# Designing a minibinder against an ANR family regulator

A protein surface that mixes aromatic rings with charged side chains poses a double problem: a binder must cover the rings without stranding the charges, which give up water when an interface forms. The site considered here, a mostly helical face of an ANR family transcriptional regulator from Pasteurella skyensis, was such a surface. All structures and effects on binding described below came from computational prediction, not from experiment.

The target sequence was: MSGIVQSANATIKKQLDAERKATYIYVAKQARDIENQKNERYLEAVNLWRKAAKLARNYKNRIYALNRAEFLEAWGERIYQREKQGL

The starting binder, 91 residues long, was: SDEEKIEKSLDRLLEIAKAAKKDDVDKEIEEQMKITFDDEFEFIIDEFGDKLSKKTLEKIKDVLEKFKKNMGSEEIVDKQLKAVDKLLEKQ

In silico complex, binder last:
Amino acid sequence: MSGIVQSANATIKKQLDAERKATYIYVAKQARDIENQKNERYLEAVNLWRKAAKLARNYKNRIYALNRAEFLEAWGERIYQREKQGL
Amino acid sequence: SDEEKIEKSLDRLLEIAKAAKKDDVDKEIEEQMKITFDDEFEFIIDEFGDKLSKKTLEKIKDVLEKFKKNMGSEEIVDKQLKAVDKLLEKQ
């Protein structure tokens, strides 16, 4: 009984972890980590923010993610070039 | 074109500031949102500086004050508000 219950709990935890990784929160965190590099990968962050927006279940999270994607599309190249120059 | 991009960025930030009544993301993401907003204001102010019109500077200030009220990013917001006020004095 105890071993079977612990095994089922571990399986459920893996399933919940996988579902969490497909959530808005996880995808937005990945997008943020990439954008913080301030390099040529900002386009990957744009794509991840747009993915996060599709996963968002409330208006605030969706418009936030879209704002991040649009900001990086508008300014990402300038941010990258500034960072290369040490500005 | 840069002025248009700045205006669109500020309009989006203003919409978020107005909607920021309750954050239903977890605490870690909430902290990242604060950092993100501070970075966007810092970029606009640092990149364009004295090229920003008085109208744009006043809009930046309005949006910053709404973020301070609603998001609690006081240290960075106060720094950026001081920078905006200094730029406004040059107008």

The binder engaged the target through its first two helices. Each variant introduced one substitution into the incumbent, the best design at that point, and was compared with it.

## T36W

T36W, in the binder's second helix, scored below the starting design. Threonine had hydrogen-bonded to target Arg32 and Tyr64. Tryptophan lay against target Tyr64, Asn67 and Arg68 but made neither bond, suggesting that added surface did not repay the lost hydroxyl.

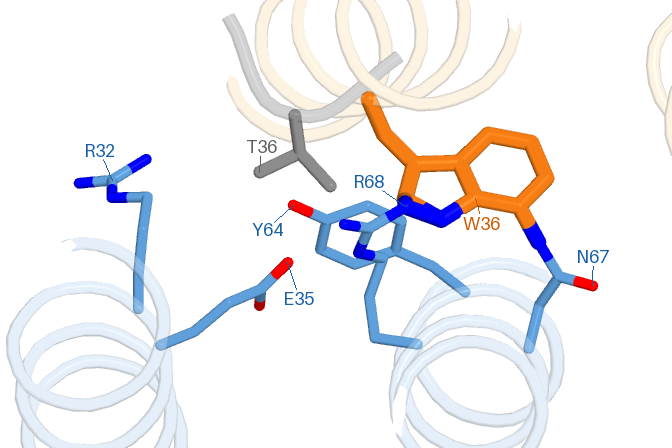
T36W is shown with the old side chain in gray, the new one in orange, and target Arg32, Glu35, Tyr64, Asn67 and Arg68 in blue. Only one of the repeated predictions is pictured each time, with dashes for its possible hydrogen bonds; the description keeps to bonds found in a majority of the models.

## T36S

With T36S the modelled interface improved, and this variant became the incumbent. Serine kept the hydrogen bond to target Tyr64, lost the one to Arg32 and gained a backbone hydrogen bond with Arg68. Binder Asp23 also came against target Lys60. Removing a methyl group while retaining the hydroxyl may have let the helix settle more comfortably.

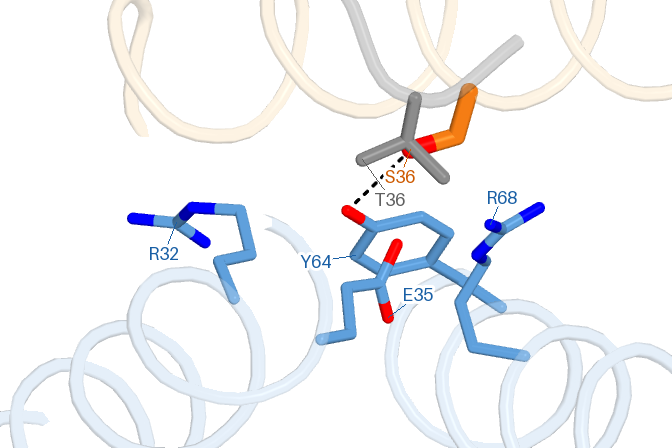
T36S is shown beside target Arg32, Glu35, Tyr64 and Arg68.

## E47W

The modelled interface deteriorated with E47W, further along the second helix. Glutamate had formed salt bridges with target Arg78 and Arg82. Tryptophan still touched both, but a neutral ring cannot balance their charge, which probably explained the decline.

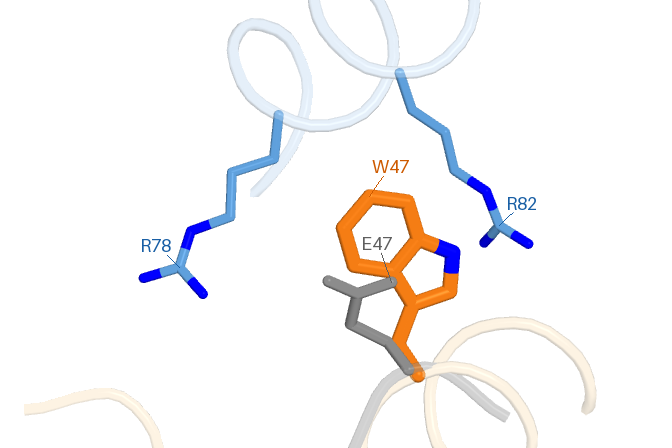
E47W is shown with target Arg78 and Arg82.

## F43L

F43L scored far below the incumbent. In the second helix, phenylalanine had rested among target Phe71, Trp75, Arg78 and Ile79. Leucine exchanged Arg78 for Arg82 and kept the rest, while binder Glu40 lost its bonds to target Asn67 and Arg68. A smaller, branched side chain probably fitted this aromatic patch less well than a flat ring.

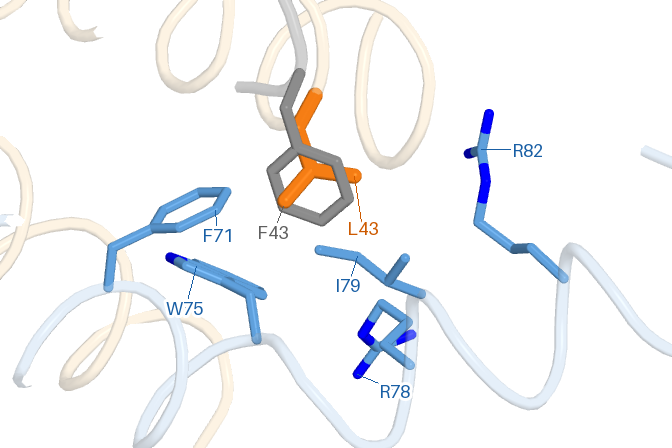
F43L is shown among target Phe71, Trp75, Arg78, Ile79 and Arg82.

## E40Y

E40Y scored about level with the incumbent and was not kept. Tyrosine preserved this second-helix position's contact with target Phe71 but gave up a hydrogen bond to Asn67 and a salt bridge to Arg68. Contacts along the binder's first helix rearranged, perhaps offsetting those losses.

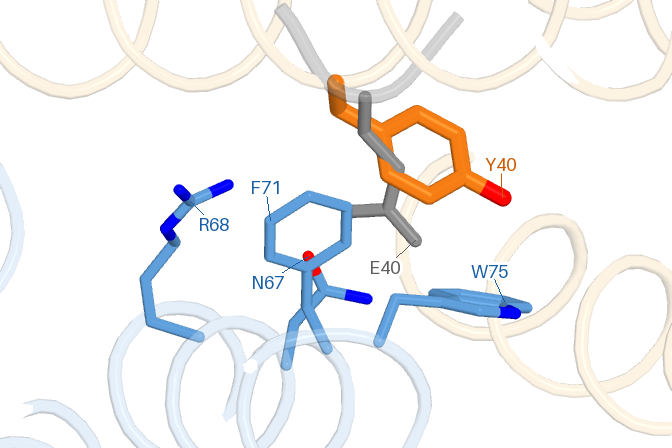
E40Y is shown with target Asn67, Arg68, Phe71 and Trp75.

## D23E

D23E, in the loop between the first two helices, left the modelled interface essentially unchanged, and the incumbent stayed. Aspartate had hydrogen-bonded to the backbone of target Lys60. The longer glutamate did so too, also bonding to the Tyr59 backbone and touching Asn58. Either acid apparently served.

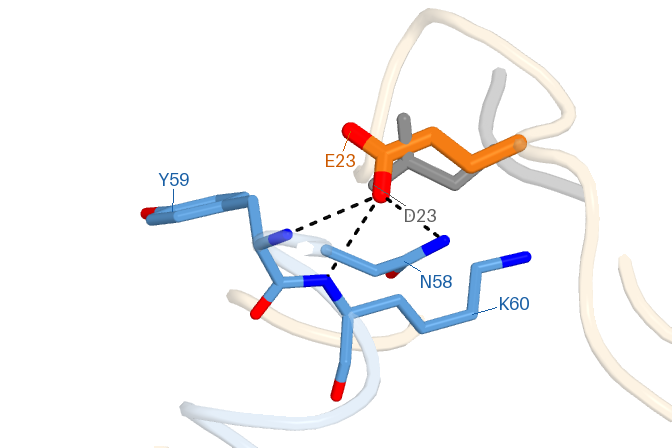
D23E is shown near target Asn58, Tyr59 and Lys60.

## F48Y

With F48Y the modelled interface deteriorated sharply. Phenylalanine, in the second helix, had lain against target Trp75 and Arg78. The tyrosine variant could not be placed reliably on the target, so any explanation was tentative, but its hydroxyl may have lacked room or a bonding partner.

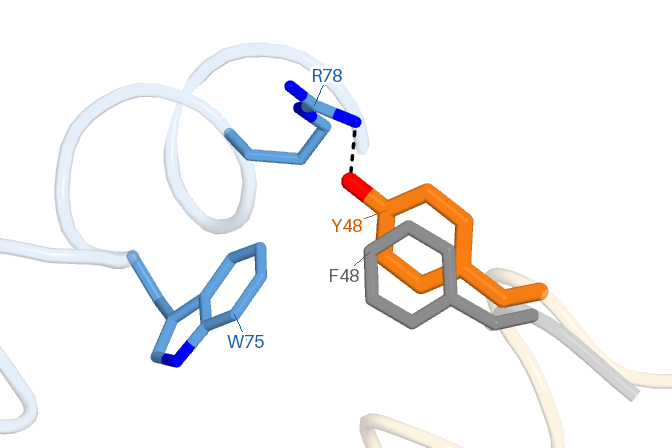
F48Y is shown with target Trp75 and Arg78.

## F43K

F43K fell far below the incumbent. The ring's contacts with target Phe71, Trp75, Arg78 and Ile79 gave way to an uncertain binding arrangement. A positive charge was plausibly ill suited to a hydrophobic patch bordered by arginines.

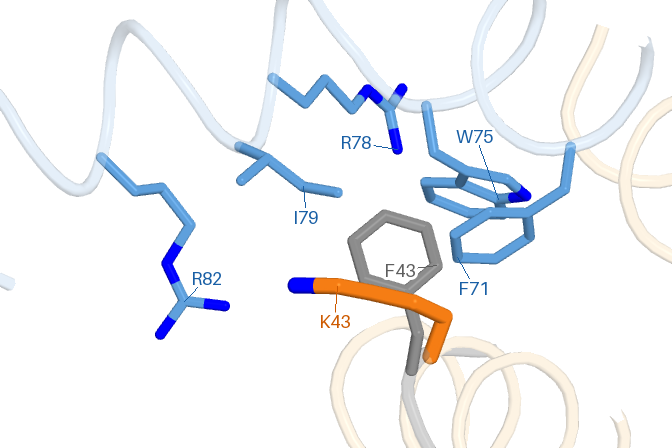
F43K is shown among target Phe71, Trp75, Arg78, Ile79 and Arg82.

## F43Y

F43Y scored well below the incumbent, a large drop. Tyrosine retained contact with target Phe71, Trp75 and Ile79, although both it and binder Glu47 drew back from Arg78. Aromaticity alone was evidently insufficient: together with leucine and lysine, this suggested a need for phenylalanine's shape and its nonpolar tip.

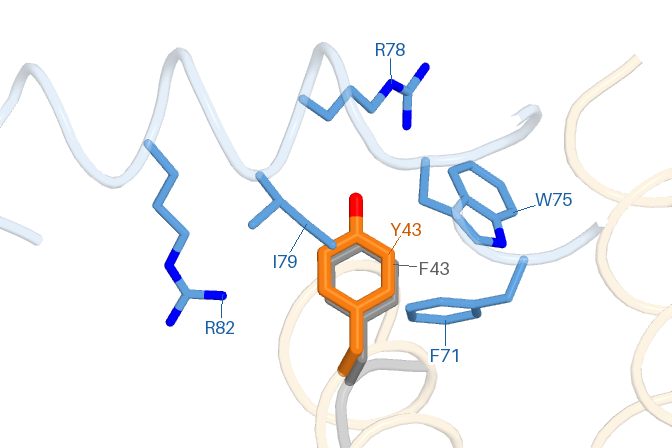
F43Y is shown among target Phe71, Trp75, Arg78, Ile79 and Arg82.

## D23K

The modelled interface deteriorated with D23K. The loop aspartate had touched target Lys60 and bonded to its backbone, whereas lysine found no lasting partner. Unlike either acid, lysine cannot accept a hydrogen bond through its charged side chain, and Lys60 may also have repelled it.

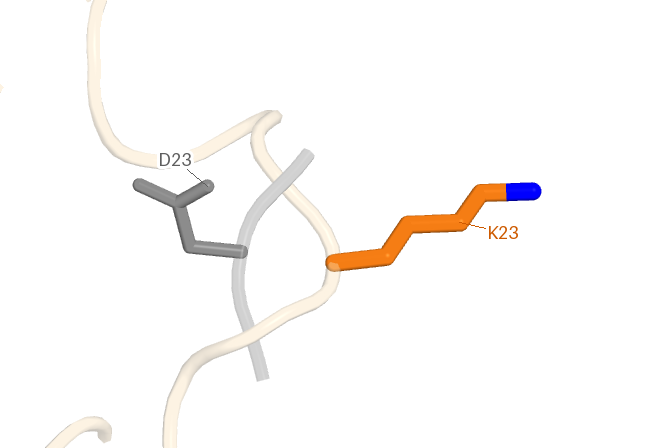
D23K is shown with the old binder superimposed on the new pose and no target residue near enough to draw.

## S36Y

S36Y scored far below the incumbent. Tyrosine spread across target Arg32, Glu35, Tyr64 and Arg68 but lost serine's hydrogen bonds with Tyr64 and Arg68. As with tryptophan, a large ring seemed a poor substitute for a hydroxyl held close to the helix.

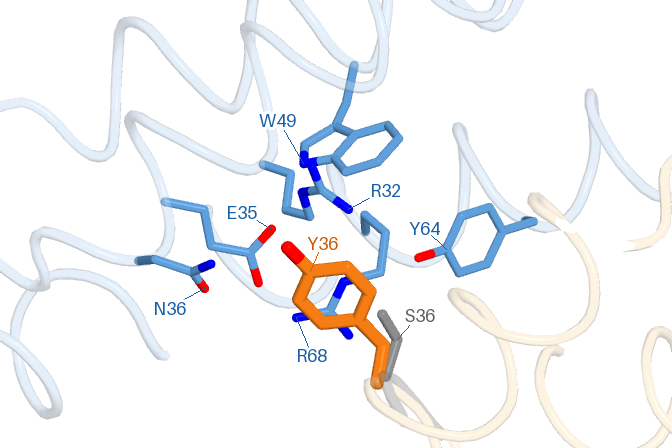
S36Y is shown with target Arg32, Glu35, Asn36, Trp49, Tyr64 and Arg68.

## D26F

D26F, in the binder's loop, scored below the incumbent. Neither residue touched the target consistently, yet the binder shifted. Its Ile29 and Gln32 gained contacts, while its Ile16 left target Ile63 and its Glu40 lost the salt bridge to target Arg68. The effect was presumably indirect.

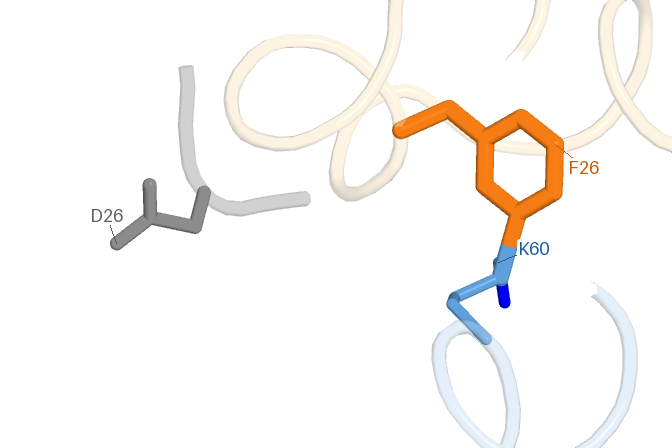
D26F is shown near target Lys60, with the old binder superimposed on the new pose.

## K5F

K5F, in the first helix, made the modelled interface deteriorate greatly. Lysine had lain along target Trp75 and hydrogen-bonded to the backbone of Ala74. Phenylalanine touched both but could not donate that bond, a plausible cost, though the contacts did not fully explain so large a drop.

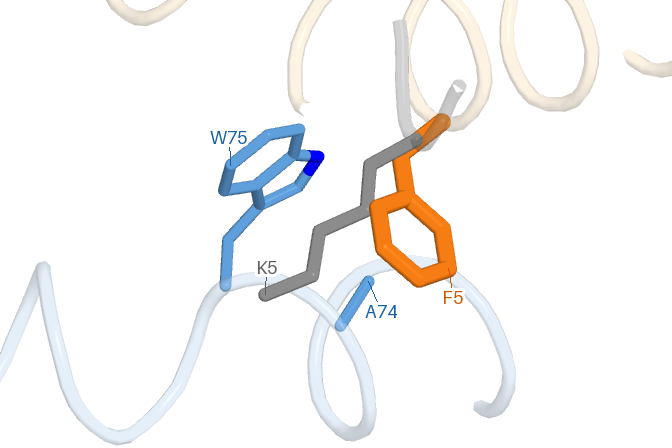
K5F is shown with target Ala74 and Trp75.

## R12K

R12K, also in the first helix, scored above the incumbent and replaced it. Lysine preserved arginine's salt bridge to target Glu70 and its contact with Asn67, and additionally reached Ile63 and Leu66. The slimmer side chain probably fitted against these hydrophobic residues while supplying the same charge.

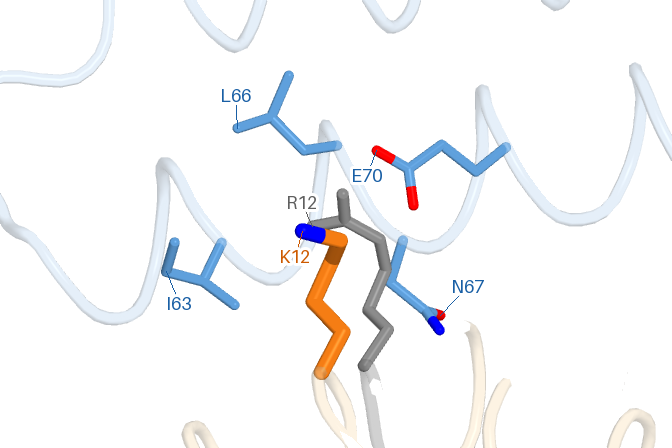
R12K is shown with target Ile63, Leu66, Asn67 and Glu70.

## D23K with Lys12 present

D23K scored below the incumbent that now carried Ser36 and Lys12. Aspartate had hydrogen-bonded to target Asn58 and the Lys60 backbone; lysine again held no stable contact. Binder Lys12 also lost touch with target Ile63 and Asn67. The repetition strengthened the case for an acid here.

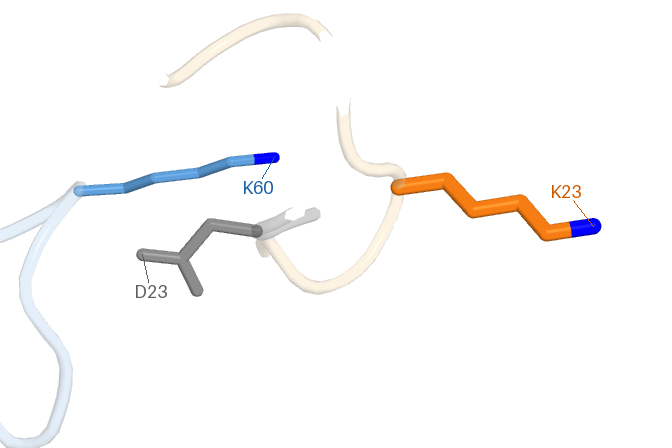
D23K is shown near target Lys60, with the old binder superimposed on the new pose.

## I16L

With I16L, in the first helix, the modelled interface deteriorated. Isoleucine had touched target Lys60 and Ile63. Leucine traded Ile63 for Tyr64, and binder Phe37 lost its own contact with that tyrosine. Because the two side chains are isomers, the position of the branch probably mattered.

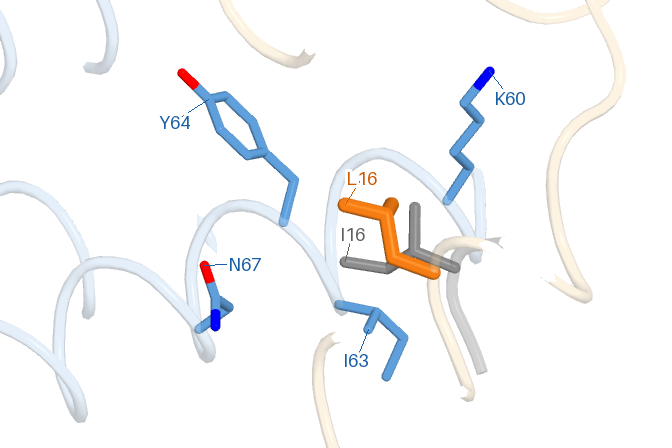
I16L is shown with target Lys60, Ile63, Tyr64 and Asn67.

## L13I

The modelled interface improved with L13I, which became the incumbent. Both side chains only grazed target Asn67 from the first helix, so direct contact did not explain the gain. Elsewhere, binder Ser9 gained a backbone hydrogen bond with target Asn67, binder Asp26 met target Ile25, and binder Glu28 formed a salt bridge with target Lys29, while binder Glu40 lost its bond to Asn67. Altered packing within the binder may have repositioned its helices.

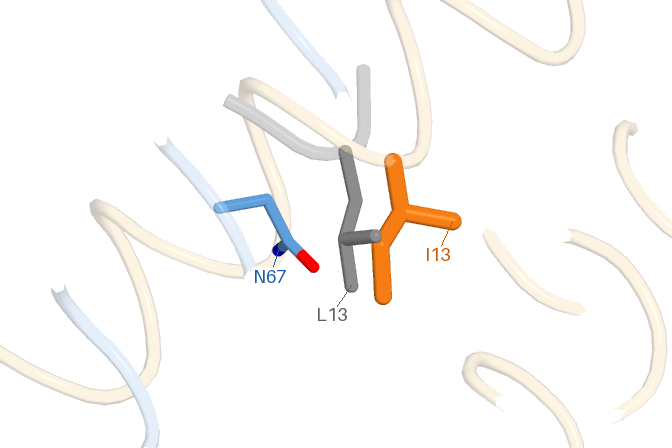
L13I is shown beside target Asn67.

## E40Y with Lys12 and Ile13 present

E40Y scored far below this incumbent. Tyrosine again kept the contact with target Phe71 and forfeited the salt bridge to Arg68. This time binder Ile29 and Gln32 also lost interactions with target Tyr64. Since the same substitution had been neutral earlier, its cost appeared to depend on how the surrounding interface adjusted.

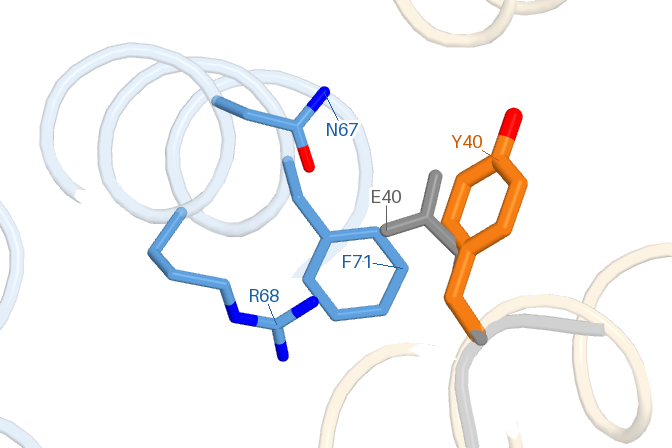
E40Y is shown with target Asn67, Arg68 and Phe71.

## The resulting design

The best design combined T36S, R12K and L13I. It scored far above the start, and its interface was predicted with confidence.

Its sequence was: SDEEKIEKSLDKILEIAKAAKKDDVDKEIEEQMKISFDDEFEFIIDEFGDKLSKKTLEKIKDVLEKFKKNMGSEEIVDKQLKAVDKLLEKQ

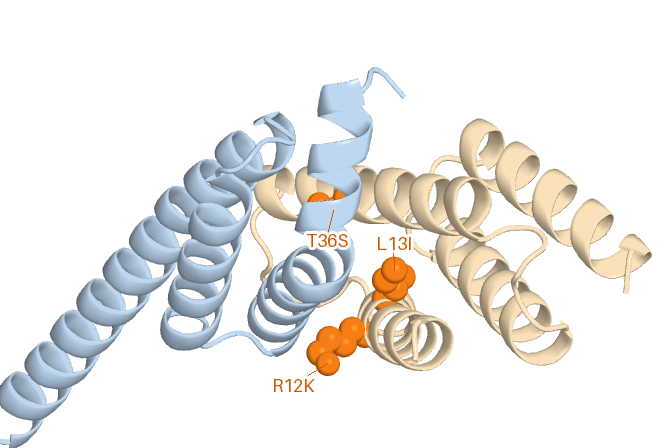
The final complex is shown with the target in pale blue, the binder in pale orange and the side chains that differ from the start as orange spheres.

## What this target wants from a binder

The predictions favored a hydrophobic core with phenylalanine at binder position 43, against target Phe71, Trp75 and Ile79, and at position 48, against Trp75 and Arg78. Even an added hydroxyl was costly at either. They also favored isoleucine over leucine at binder position 16, beside target Ile63, and at position 13, where the benefit seemed indirect.

Around this core, they favored matched polar groups: binder Glu47 for target Arg78 and Arg82, binder Glu40 for target Arg68, binder Lys12 for target Glu70, and binder Lys5 beside target Ala74 and Trp75. Position 36 did best with a small hydroxyl side chain facing target Tyr64, and position 23 with an acid near target Lys60.

The changes to avoid were a positive charge at binder position 23 or 43 and aromatic rings in place of polar side chains, which never improved the modelled interface. The predicted gains all came from conservative substitutions that kept the chemistry and refined the shape.